The target was a GGDEF domain-containing protein from Myxococcia.

Target sequence: MFDADDLLDLHPRRKFEQMLVTRCAAGDPFALMLVNLDHFKTVAAQHGANVADLLLFEVTARLRQRLSPRNVIMRCGDSQFAVLVPCLEDIENATQLASSLIERVEASMTVSGIRFRLTASVGISLFPRHGKDWKALLLSADTAAYDARTQGRGRISVSIPTVR

Starting minibinder sequence: SDEELLRRAMEYAEKDGAFYLREFGITMEEYRAAFERHRDRVRAFLRQGYPDGAVFDFVVFNLGQ

Modelled complex:
């Protein structure tokens, strides 16, 4: 029987988009973080789908360990996670949390007896500062993640856009 | 015991996870059904010491499976 029919592959972005719609409608502030695993397609190609799935589960566990039950983690792409943190609207606190998440994800990990060191880039957007609807929030976070990756920082890359 | 681990993991969903299941539009009955479908993998992760929250996230990521 296939485990490849995981809902994450079928509708990961749609589930997360609906969550964002609901959160924006509620009107309370929150932080959205998009966590991208760098070069993950290469890792998956080298080690196979089973190892790749275990790596993604390990990343999920590391994110959850830093986050509270009130914080949402959703896998929204092959190597992308979305994190939603209610009541977080301070830029410095959001940046510190994102940096802590990256540190946990980038720490050495062993899966199936193989040692890995992944790297990650994080983009942050804040509701409502960086957008009033879900599309604006996603675009802002995506742009920030791209900027963080292209700026050539060491093992931790975090960016918040300056657009108002 | 395995039964205690599994009970604690389901209690996590009923308490800490309930609010966010509602926000995903997931009933507790749907979650419980997926939990049971993935029972062997859930048990294995719990035995390895993974936290209840990570197991909860795994079940949510795999609701349709």
């Amino acid at each position: 029987m296939f485990d490849a029919d995981d809902l994450l592959d079928l509708h990961p972005r749609r589930k997360f988009e609906q969550m964002l719609v609901t959160r924006c409608a509620a009107g309370d502030p929150f932080a959205l973080m998009l966590v991208n695993l760098d070069h993950f397609k290469t890792v998956a190609a080298q080690h196979g789908a089973n190892v790749a799935d275990l790596l993604l589960f390990e990343v999920t566990a590391r994110l959850r360990q830093r986050l509270s039950p009130r914080n949402v983690i959703m896998r929204c792409g092959d190597s992308q996670f979305a994190v939603l943190v209610p009541c977080l609207e301070d830029i410095e606190n959001a940046t510190q949390l994102a940096s802590s998440l990256i540190e946990r994800v980038e720490a050495s990990m062993t899966v199936s007896g193989i040692r890995f060191r992944l790297t990650a880039s994080v983009g942050i957007s804040l509701f409502p500062r960086h957008g009033k609807d879900w599309k604006a929030l996603l675009l802002s976070a995506d742009t920030a993640a791209y900027d963080a990756r292209t700026q050539g920082r060491g093992r931790i890359s975090v960016s918040i856009p300056t657009v108002r | 015991s395995d039964e205690e681990l599994l009970r604690r993991a389901m209690e996590y969903a009923e308490k800490d996870g309930a609010f966010y299941l509602r926000e995903f539009g997931i009933t507790m009955e749907e979650y419980r059904a997926a939990f049971e479908r993935h029972r062997d993998r859930v048990r294995a992760f719990l035995r390895q010491g993974y936290p209840d929250g990570a197991v909860f996230d795994f079940v949510v990521f795999n609701l349709g499976q």

All structures and changes in binding described here were computed, not measured.

## Candidate 1: Y20->E

With Y20->E in the binder's first helix, the predicted complex appeared about as stable as that of the starting design, which remained the current lead. Glutamate kept tyrosine's contact with target V72 and added a salt bridge to target R64. The cost of partly burying a charge may have cancelled that gain.

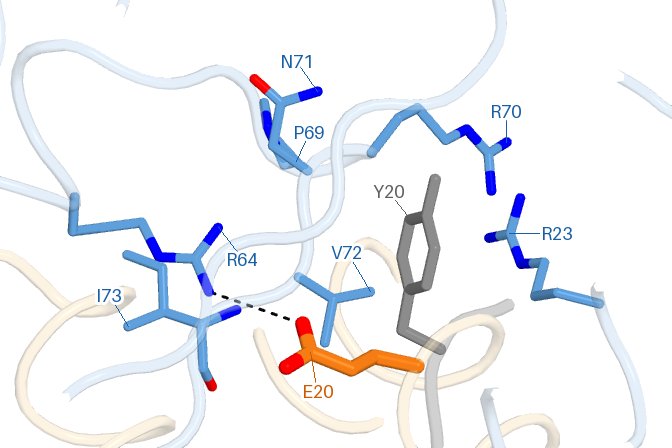
Y20->E near target R64 and V72, with the old side chain in gray, the new one in orange and target residues in blue. Each close-up shows one of several predicted models, with close polar atoms joined by dashes; only those that persist from model to model count as bonds in the text.

## Candidate 2: A54->W

A54->W, in the third helix, was predicted to leave the binder about as potent as the current lead, and was not kept. Alanine had rested against target A61, whereas tryptophan reached target L54 and F57. The binder shifted, trading contacts elsewhere, so the extra bulk seemed to rearrange the interface without improving it.

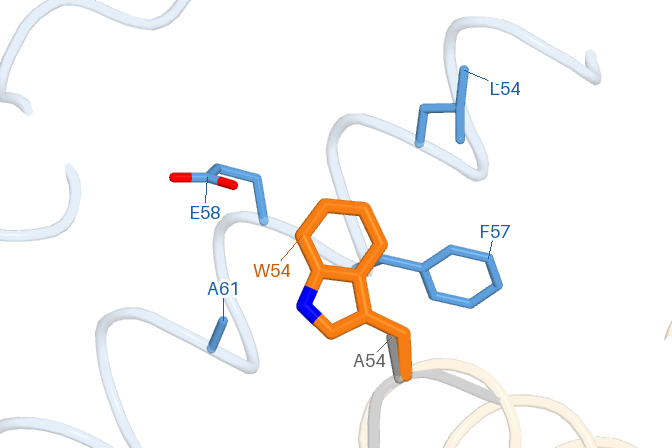
A54->W near target L54, F57 and A61, with the old binder laid onto the new pose.

## Candidate 3: E23->F

The E23->F variant was predicted to bind far worse than the current lead. In the first helix, E23 had lain against target M19 and formed a salt bridge with target R23. Phenylalanine could suit a methionine neighbour but cannot supply that charge pair, and the variant could not be placed reliably on the target.

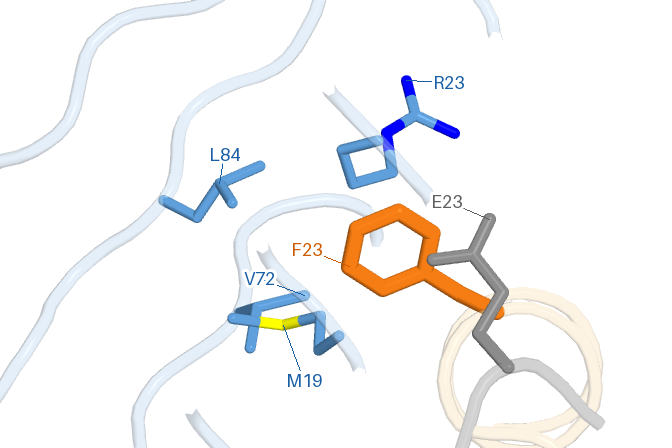
E23->F beside target M19, R23, V72 and L84.

## Candidate 4: Q65->W

Between the current lead and the Q65->W variant, the better predicted binder was the lead. Q65, the binder's last residue, had hydrogen-bonded to the backbone of target D6. The variant's binding position was uncertain, but a bulky ring may have been a poor substitute for that flexible amide.

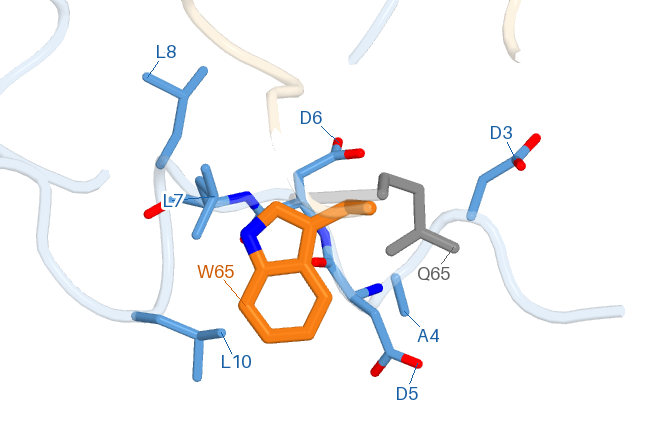
Q65->W near target D6 and its neighbours, with the variant laid onto the earlier pose.

## Candidate 5: D57->S

Carrying D57->S, the modelled complex appeared far less stable than the current lead's. From the third helix, D57 had touched target T60 and paired with the positive charge of target R64. Serine is shorter and neutral, so losing the salt bridge plausibly explained why no clear binding mode emerged.

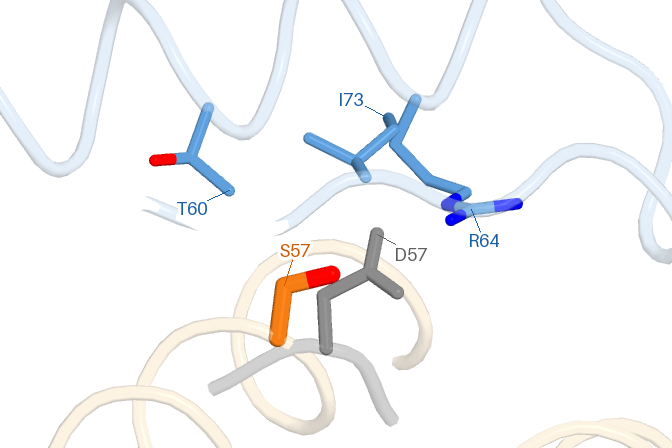
D57->S beside target T60, R64 and I73.

## Candidate 6: E23->Q

E23->Q was predicted to render the binder less potent than the current lead, and left its placement in doubt. Glutamine has nearly the shape of glutamate and could in principle still reach target M19. The result therefore pointed to the missing negative charge opposite target R23.

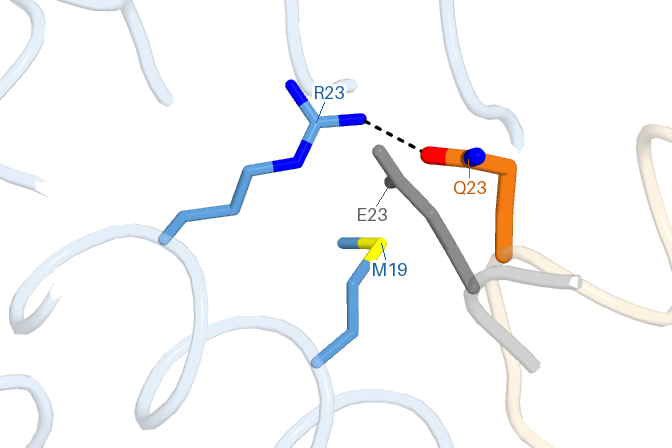
E23->Q beside target M19 and R23.

## Candidate 7: N62->Y

The N62->Y variant probably bound worse than the current lead, according to the prediction. N62, in the third helix, had made no consistent contact with the target, and the variant gave no dependable arrangement to inspect. The contacts did not explain this loss.

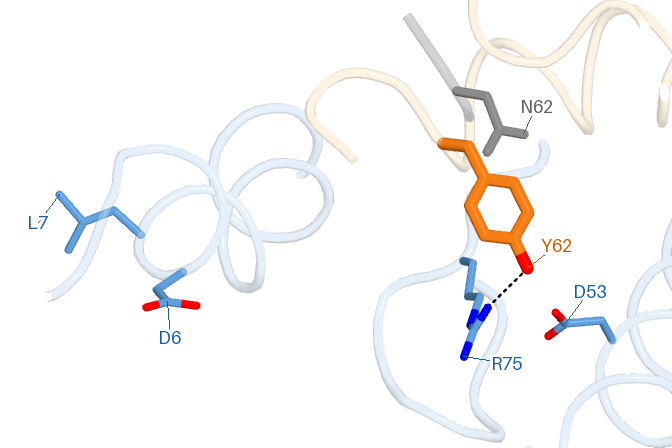
N62->Y near target D6, L7, D53 and R75.

## Candidate 8: L63->E

Of the current lead and the L63->E variant, the lead was by far the better predicted binder. L63, in the binder's tail, had no lasting target contact, and the variant's position was unresolved. Replacing a hydrophobic side chain with a charge may have disturbed local packing, though the contacts could not confirm this.

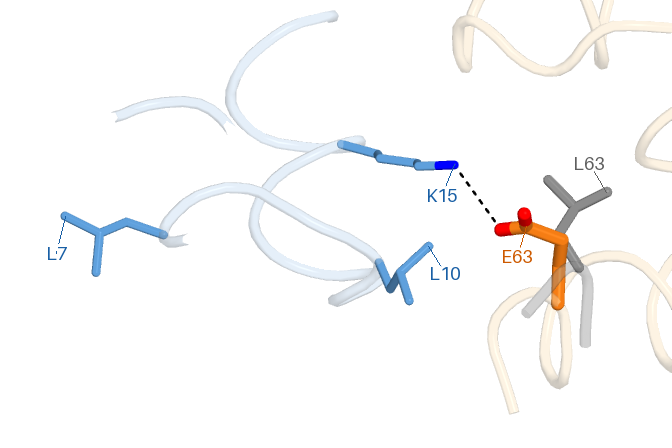
L63->E near target L7, L10 and K15.

## Candidate 9: G53->E

With G53->E in the third helix, the computed complex appeared about as stable as the current lead's, and the edit was set aside. Glycine had only grazed target R64, while glutamate formed a salt bridge with it. The binder also moved: among other changes, its F45 gained target L54, while its Y50 lost target E58 and A61. These exchanges apparently balanced out.

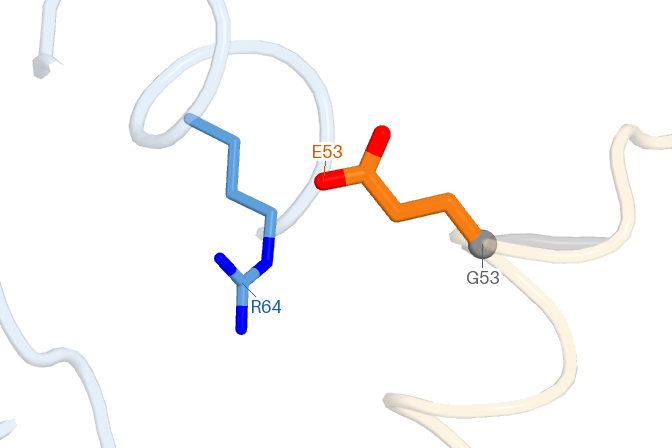
G53->E beside target R64, with the old binder laid onto the new pose.

## Candidate 10: E23->I

E23->I was predicted to make the binder far less potent than the current lead, with no convincing fit to the target. Like phenylalanine, isoleucine offered hydrophobic surface for target M19 but no charge for target R23. Its branching close to the backbone may also have suited the helix less well.

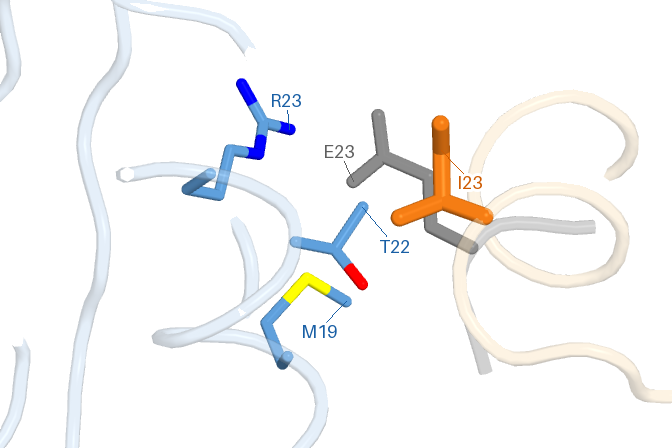
E23->I near target M19, T22 and R23, with the variant laid onto the earlier pose.

## Candidate 11: V60->E

The V60->E variant was computed to bind far worse than the current lead. V60, in the third helix, had only brushed target M74, and the variant had no well-defined place on the target. So light a contact seemed too little to explain the drop; bringing a charge into hydrophobic surroundings was a likelier cause.

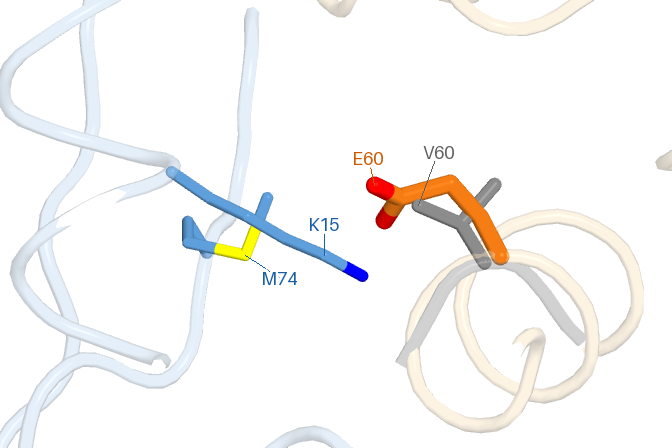
V60->E near target K15 and M74, with the variant laid onto the earlier pose.

## Candidate 12: E23->N

Between the E23->N variant and the current lead, predicted binding favored the lead. Asparagine lacks both the reach and the charge that glutamate brought to target M19 and R23, and the resulting complex was uncertain. Both amides cost less here than either hydrophobic residue, suggesting that polarity helped but could not replace the salt bridge.

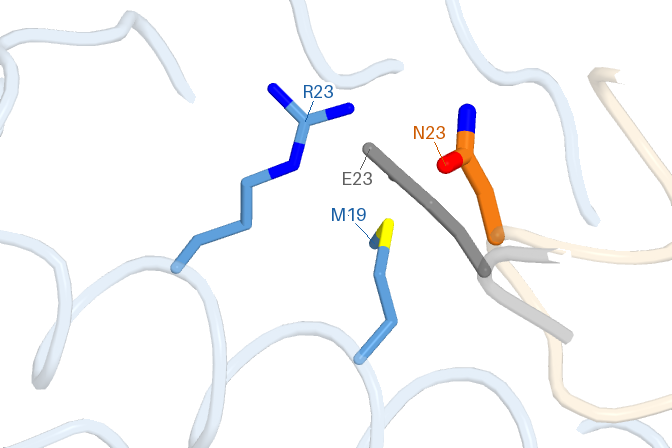
E23->N beside target M19 and R23.

## Candidate 13: Y50->F

Carrying Y50->F, the modelled complex appeared more stable than the current lead's, and this candidate became the lead. In the loop before the third helix, Y50 had contacted target F57 and A61 and hydrogen-bonded to target E58. Phenylalanine gave up that bond and sat against target L54 and F57.

The binder shifted, bringing its Y20 against target R64 and I73 and its E30 against target L10, while its D16 left target P69 and its A54 left target A61. Removing the hydroxyl may have let the ring settle better on this hydrophobic stretch of target helix.

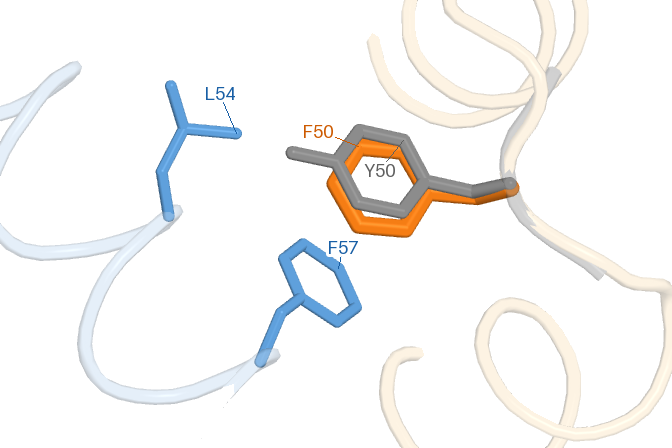
Y50->F beside target L54 and F57, with the old binder laid onto the new pose.

## Candidate 14: Y20->V

Y20->V was predicted to render the binder more potent than the current lead, and was carried forward with Y50->F. Tyrosine had contacted target R64, V72 and I73, with hydrogen bonds to R64 and the I73 backbone. Valine simply nestled against target R70 and V72.

Elsewhere, binder D16, E23 and F50 picked up target P69, M19 and E58, respectively, while binder E30, F50 and D57 lost their packing against target L10, L54 and R64. A compact, nonpolar side chain may have seated the first helix better. That would also fit the lack of gain from the longer, charged glutamate, although it was tried on an earlier lead.

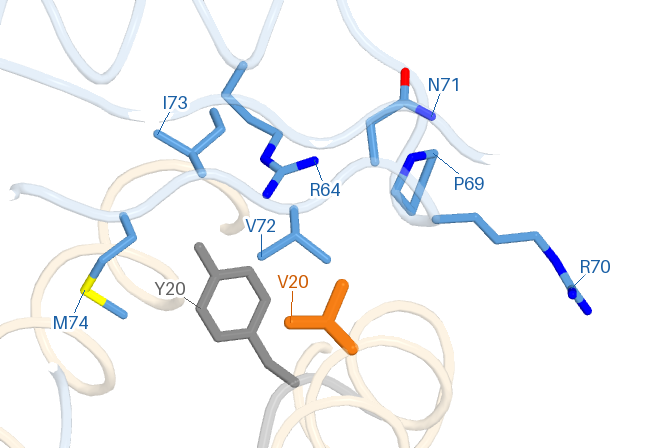
Y20->V among target R64, R70, V72 and I73.

## Candidate 15: F19->P

The F19->P variant was predicted to bind far worse than the current lead, and was dropped. F19 had leaned on target R70 from the first helix, and with proline no trustworthy complex emerged. Proline removes both the aromatic ring and a backbone hydrogen-bond donor, so it probably distorted the helix that presented binder V20, E23 and F24.

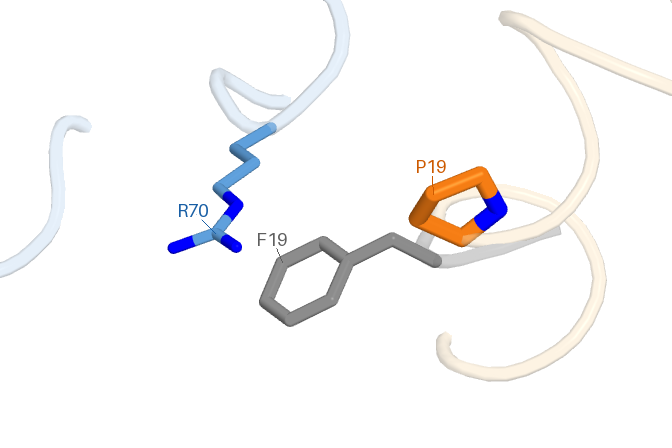
F19->P beside target R70.

## Candidate 16: D16->E

Of the current lead and the D16->E variant, the better predicted binder was the variant, which became the lead. Both side chains touched target P69 from the first helix, so the contacts did not explain the gain. Glutamate generally favors helices more than aspartate does, and may have steadied this segment while keeping its charge.

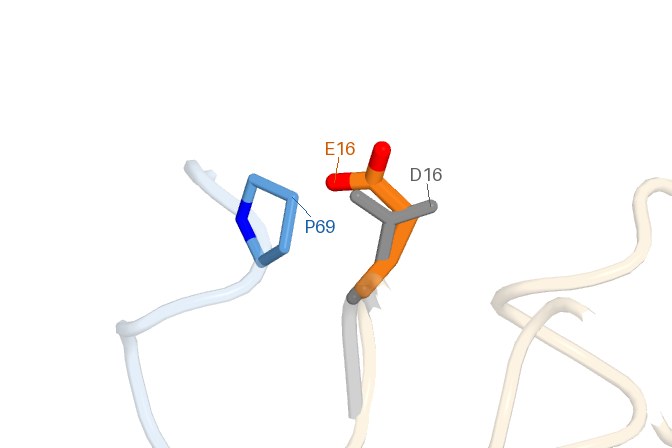
D16->E beside target P69.

## The final design

The best design combined Y50->F, Y20->V and D16->E. It was predicted to bind far better than the starting design, with a confidently modelled interface.

Final sequence: SDEELLRRAMEYAEKEGAFVLREFGITMEEYRAAFERHRDRVRAFLRQGFPDGAVFDFVVFNLGQ

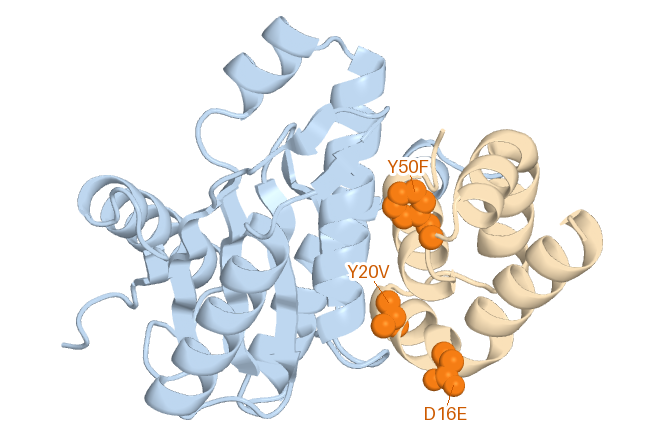
The whole final complex, with the target in pale blue, the binder in pale orange and the side chains that differ from the start as orange spheres.

## What this target wants from a binder

The predictions favored a hydrophobic centre flanked by salt bridges. Binder F24 lay against target K15, F16, M19, V72 and M74, and binder F61 against target T60, I73, M74, R75 and F81, though neither position was tested by an edit. Binder F45, F50, A54 and F58 gathered around target F57. Acidic side chains were favored at binder positions 23 and 57, opposite target R23 and R64.

Among the other binder residues tried, the predictions preferred phenylalanine to tyrosine at 50, a compact valine at 20 and glutamate to aspartate at 16. Extra salt bridges to target R64 from binder positions 20 or 53 brought no predicted benefit, nor did tryptophan at 54. The binder edits to avoid, by these predictions, were removing the charge at 23 or 57, putting glutamate in place of hydrophobic V60 or L63, replacing polar N62 or Q65 with large aromatics, and introducing proline into the helix at 19.